Designing a minibinder against the bacterial transcriptional regulator KorC

Target sequence: MEENKSYPPTIRPECFLSYGAGWVRPTPQEIRSLLGIVGLNGSQVASLTGVKDSRQVRRWIGGDALISFAAWAILVDYAGFGKIWAV

Starting binder: SEKEAYPMLMDAFETSDDVESFKDNFRAVVRLIKLAFMENKSKKSKKKLKKLLKKFEKIFEKYAKELEKEEQ

The two are predicted to dock like this:
């Protein structure tokens, strides 16, 4: 599979692979970078990804919790970088 | 389809450390499957995704109950 899309320099390109293709979990810094592109506040991010409220989003950014593939993939799609799920 | 969805559920288990984080991670998986459902034009694939959601809901109920017991 060949990639021709331009990804942001602040996020490793492996974070845009599908789960079975070698997906690498983003760091809190990379999550913050994607959210800056998305332009949503924490409550809107929670609503988009299905999590209860912005507390979990703050935990992802702060490094207190790992972001799941599913939540990350939804954000990637919203940001315009494509659908990385293979379902 | 199940080959690709089950790893996401396993990822949700692996990233969860309490009942609330598990509920959040599960909701994200459900949200993603619903997005895949809406994009899929095949009625056969949509039917499989609907059955998958029901299976995942049953797994969720069992695991959430176990986590709630441990927090008491």
């Amino acid at each position: 599979m060949e990639e021709n899309k331009s990804y942001p320099p602040t996020i490793r390109p492996e974070c845009f692979l599908s789960y079975g293709a070698g997906w690498v979990r983003p760091t809190p810094q990379e999550i913050r970078s994607l959210l800056g592109i998305v332009g949503l506040n924490g409550s809107q991010v929670a609503s988009l990804t299905g999590v209860k409220d912005s507390r979990q989003v703050r935990r992802w950014i702060g490094g207190d919790a790992l972001i799941s593939f599913a939540a990350w993939a939804i954000l990637v799609d919203y940001a315009g970088f494509g659908k990385i799920w293979a379902v | 389809s199940e080959k690709e969805a089950y790893p996401m559920l396993m990822d949700a288990f692996e990233t969860s450390d309490d009942v609330e984080s598990f509920k959040d991670n599960f909701r994200a998986v459900v949200r993603l499957i619903k997005l895949a459902f809406m994009e899929n034009k095949s009625k056969k694939s949509k039917k499989k995704l609907k059955k998958l959601l029901k299976k995942f809901e049953k797994i969720f109920e069992k695991y959430a109950k176990e986590l709630e017991k441990e927090e008491q």

All structures and binding outcomes here are computed predictions, not measurements.

1. How does the binder mutant P7D+A28S+A36M+E39D compare with the start? Prediction: It ranks about the same, so the start remains the incumbent. Binder S28 adds a hydrogen bond to the backbone of target T49, but D39 gives up a salt bridge to target K83, and M36 trades target V87 for W85. Gains and losses may cancel.

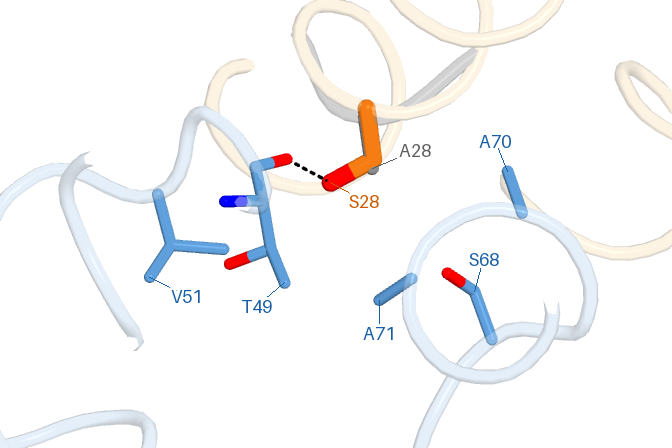
A28S near target T49, A70 and A71, with the old side chain gray, the new one orange and target residues blue. Here and below, any dashes link polar atoms that lie close in one sampled model; only those that persist from model to model count as bonds in the text.

2. What does P7D+E57D do? Prediction: The ranking hardly moves, and the incumbent stays. Aspartate rests against target Y19 as proline did, while binder position 57, in helix 3, has no lasting target contact either way.

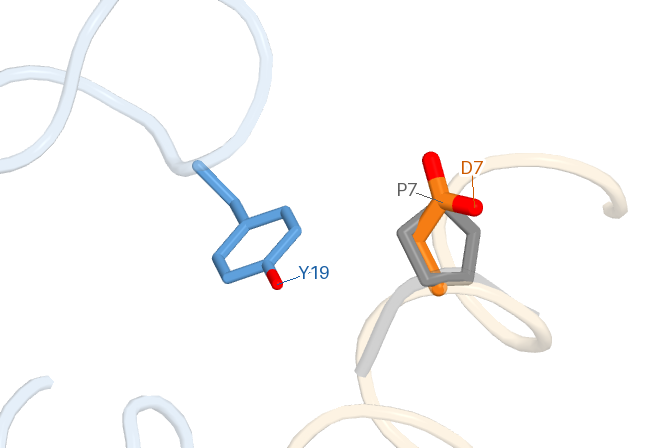
P7D beside target Y19.

3. How does P7D+A28S+R31L+I33L fare? Prediction: It ranks far better and becomes the incumbent. In binder helix 2, S28 bonds to the backbone of target T49, and L33 reaches target V87, which isoleucine did not. Binder L31 stays against target T49 but loses I74 and the backbone bonds to S47 and L48. P7D and A28S appeared earlier without benefit, which hints at the new leucines, though neither is isolated.

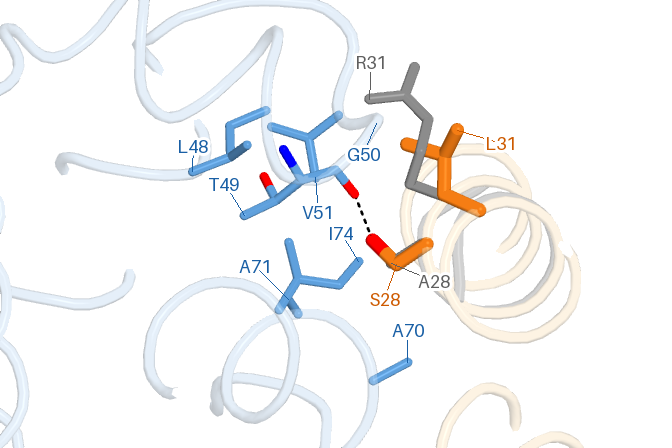
A28S and R31L near target T49, A70 and I74.

4. What follows from E4D+R27F+L31G+L32Y? Prediction: The mutant ranks far lower and is discarded. It cannot be placed reliably on the target, so new contacts offer no explanation. Glycine may weaken helix 2, and tyrosine may crowd the nonpolar patch of target A70, I74 and W85 that holds binder L32.

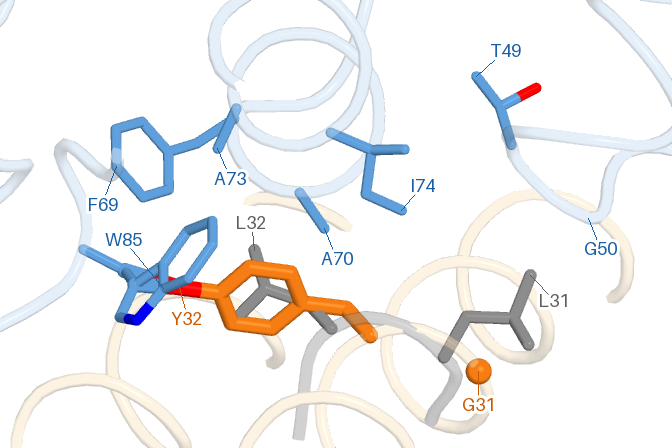
L32Y and L31G near target T49, A70, I74 and W85.

5. Where does L31K+L32F rank? Prediction: Far worse than the incumbent, which stays. Binder F32 adds target F69 and A73 to leucine's contacts, while K31 leaves target T49 and bonds to the S47 and L48 backbone. Binder S1 loses its bond to target A86, and S28 loses target A70. The larger ring may disturb the fit despite touching more residues, but lysine could also be responsible.

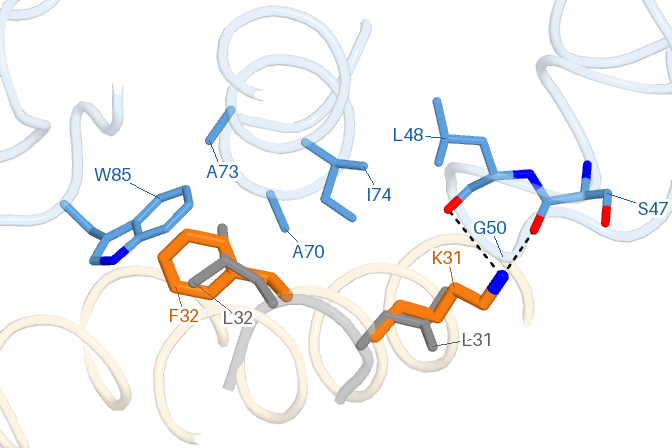
L32F and L31K near target S47, L48, A73 and W85.

6. What is the effect of S1L+D7G? Prediction: It is negative, and neither replacement is kept. Binder L1 loses serine's backbone bond to target A86, and G7 only grazes target Y19, where aspartate rested. Both changes plausibly loosen the binder's N-terminal end.

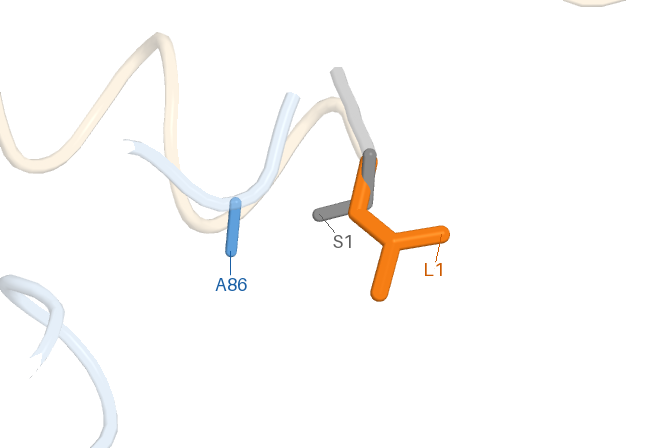
S1L beside target A86.

7. How does S1V+L33R+A36L+E39N compare? Prediction: It ranks far worse and is dropped. Binder positions 1, 33 and 39 disengage from target A86, V87 and K83 respectively, and L36 keeps target W85 but loses V87. The likely cost is a poorer hold on the target's largely hydrophobic C-terminal tail.

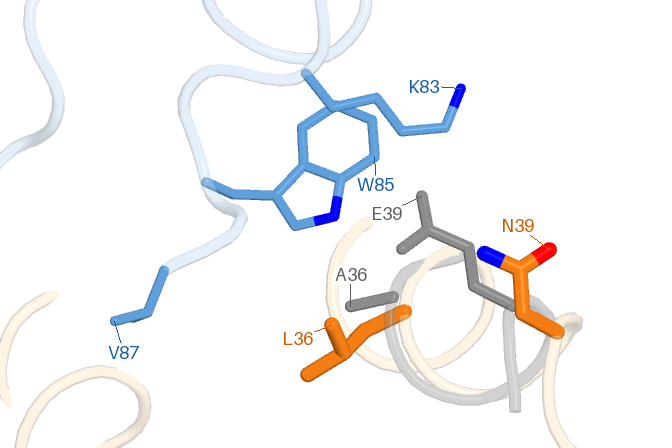
A36L and E39N near target K83, W85 and V87.

8. What happens with E4K+A5V+R27N+L33V? Prediction: The effect is strongly negative, so the incumbent stands. Binder K4 bonds to the backbone of target V87 instead of G20, and V5 makes no lasting contact. The shorter N27 loses a backbone bond to target G50, and V33 no longer reaches target V87. Any of these changes could contribute.

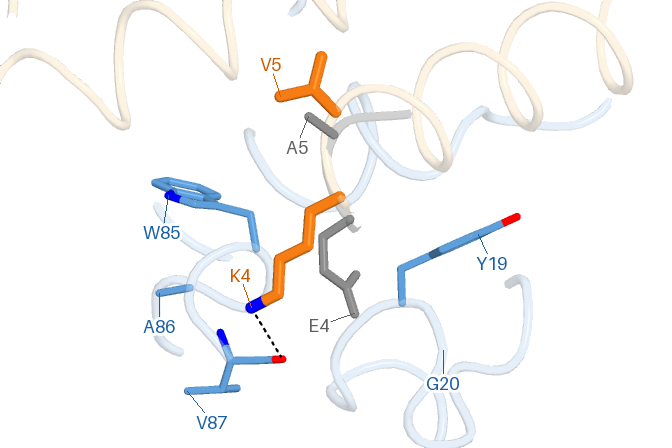
E4K and A5V near target G20, A86 and V87.

9. Does T15V+L31R change the ranking? Prediction: It is essentially unchanged, and the mutant is not adopted. Binder V15 touches target S68 as well as L66. Binder R31 exchanges target T49 for I74 and backbone bonds to S47 and L48. Since arginine returns without evident cost, I33L becomes the likelier source of mutant 3's gain.

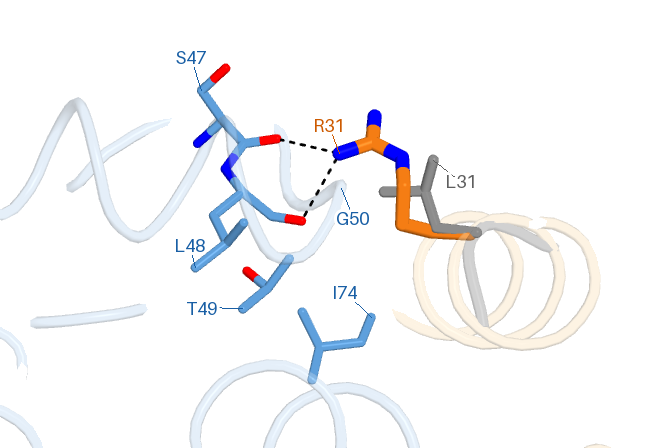
L31R near target S47, L48, T49 and I74.

10. What about T15I+L52F? Prediction: It ranks lower and is set aside. Binder I15 adds target S68, as valine did, but nearby D17 loses its salt bridge to target R59. Isoleucine's extra bulk may disturb that loop, or F52, off the interface in helix 3, may alter the binder's fold.

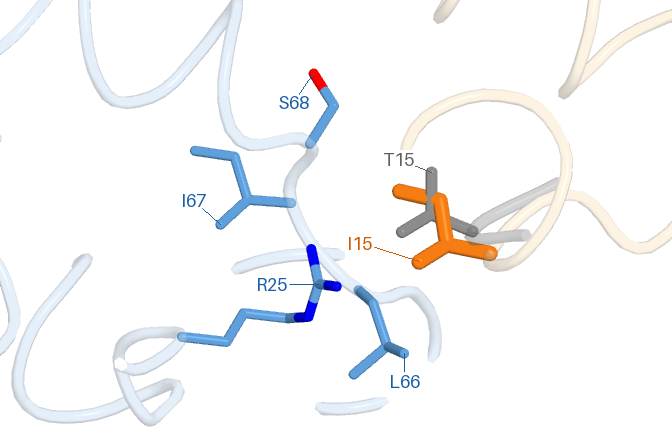
T15I near target L66 and S68.

11. How does M8I+A64K fare? Prediction: It ranks higher, and both replacements enter the incumbent. In binder helix 1, I8 touches target Y19 as well as methionine's partner F69. Binder E4 gains a backbone bond to target A86, A5 meets target V87, and L32 meets target F69. Binder K64 lies off the interface, so a snugger fit of isoleucine against the aromatic rings is the likelier, though unisolated, cause.

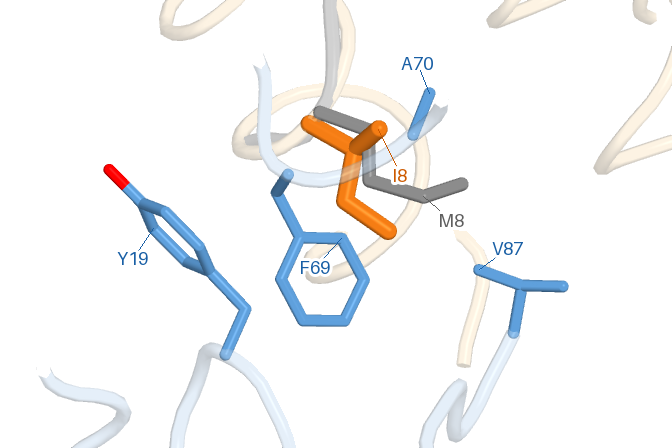
M8I near target Y19 and F69.

12. What does E4K+L31E do? Prediction: The mutant ranks far lower and is not kept. Binder K4 loses glutamate's bonds to the backbone of target Y19, G20 and A86, probably because lysine's side chain cannot accept hydrogen bonds. Binder E31 only brushes target T49, and its charge may suit the nearby backbone carbonyls poorly.

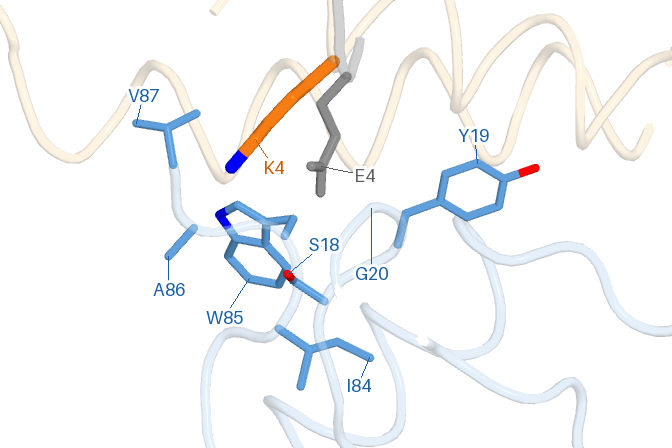
E4K near target Y19, G20 and A86.

13. Where does I8L+R27P+L31R+L35G land? Prediction: It ranks far worse, leaving the incumbent in place. No dependable bound arrangement emerges to explain why. Binder R27 and L35 had engaged target G50 and W85, and proline and glycine probably destabilize helix 2 besides removing those side chains.

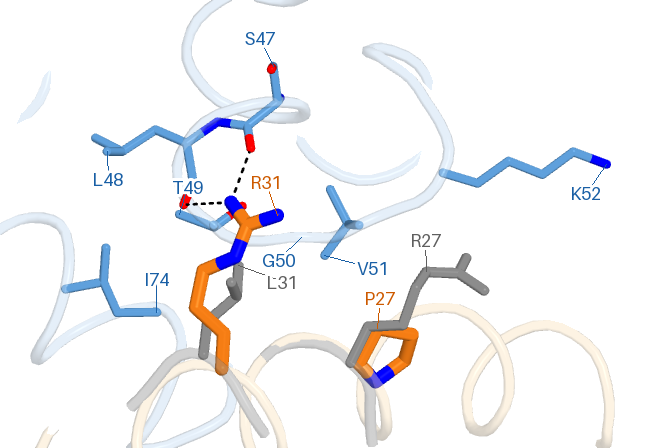
L31R and R27P near target T49, G50 and I74.

14. What is the effect of T15I+A36M? Prediction: It is negative, and the incumbent holds. Binder I15 adds target S68 and M36 adds target V87, but E4 loses its contacts with target Y19 and V87. Both mutants carrying T15I rank lower, which casts suspicion on it without isolating it.

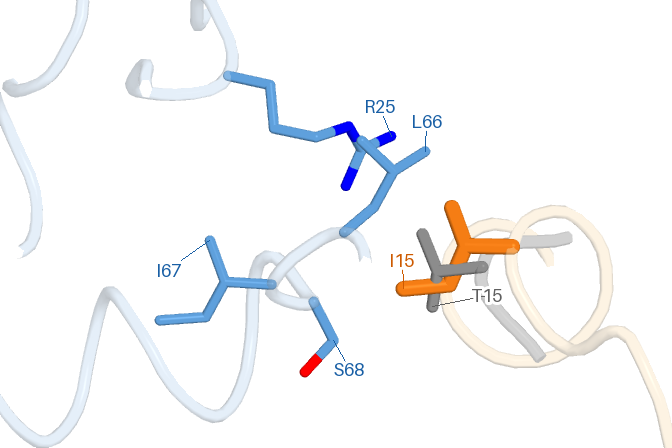
T15I beside target R25, L66 and S68.

15. How does D11L+L31Q+L33S+A36L compare? Prediction: It ranks far lower and is rejected. Binder L11 cannot reproduce aspartate's salt bridge to target R25 or its bond to the F69 backbone, and S33 loses target V87. The binder shifts on the target. Broader contacts from Q31 and a new bridge from binder E14 to target R25 apparently fail to compensate.

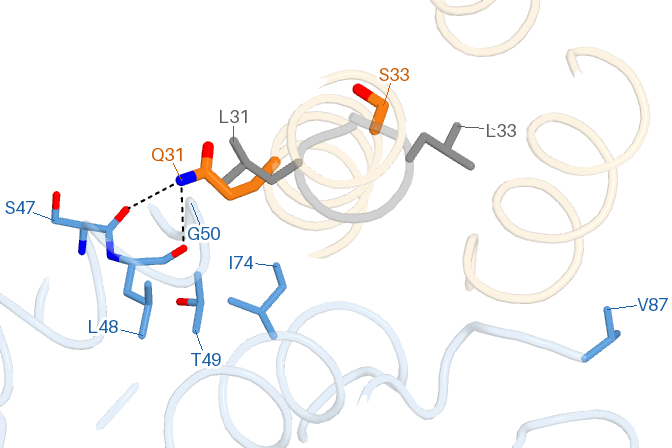
L31Q and L33S near target S47, L48, I74 and V87.

16. What follows from D11E+D24N+R27H+L35V? Prediction: The effect is strongly negative, and nothing is carried forward. Binder E11 keeps aspartate's partners, N24 adds a bond to target Q56, and V35 still meets target W85. However, H27 loses the bond to target G50, while binder E4 and L32 fit less closely against target Y19 and V87 respectively. These modest changes do not readily explain so large a drop.

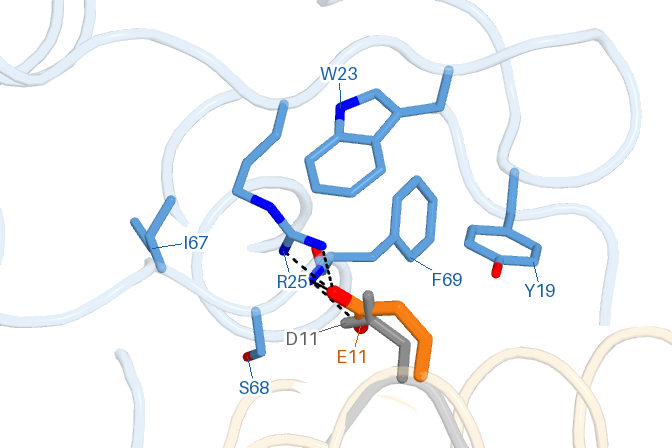
D11E near target Y19, R25 and F69.

The best design is mutant 11, which carries P7D+M8I+A28S+R31L+I33L+A64K and ranks far better than the start in predicted binding.

Final sequence: SEKEAYDILMDAFETSDDVESFKDNFRSVVLLLKLAFMENKSKKSKKKLKKLLKKFEKIFEKYKKELEKEEQ

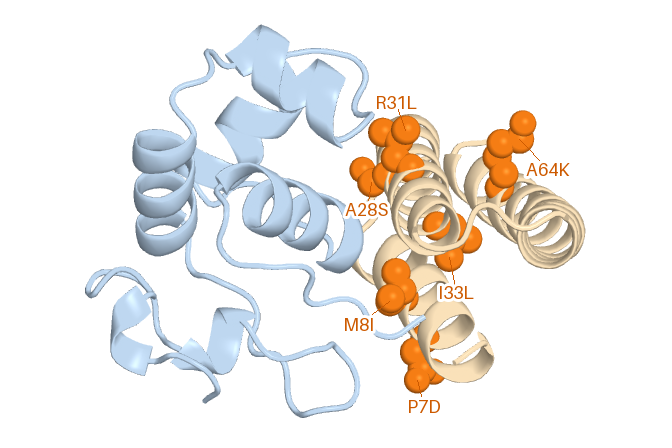
The final complex, with the target pale blue, the binder pale orange and side chains that differ from the start as orange spheres.

Against KorC, the predictions favor a hydrophobic center with polar anchors around it. On binder helix 1, that means isoleucine at 8 against target Y19 and F69, glutamate at 4 for the backbone of target Y19, G20 and A86, and aspartate at 11 for target R25 and the F69 backbone. In the adjoining loops, binder S1 pairs with target A86 and D17 with target R59.

On binder helix 2, they favor leucine at 32 against target A70, I74 and W85, leucine at 33 for target V87, and leucine at 35 for target W85. Binder R27 and S28 bond to the backbone of target G50 and T49, and position 31 appears to accept leucine or arginine.

The predictions disfavor mutants with glycine or proline in helix 2, an aromatic ring at binder position 32, lysine at 4, isoleucine at 15, or a replacement for D11, R27 or L33. Because replacements always come in groups, each preference is an inference, and added contacts alone do not ensure a higher rank.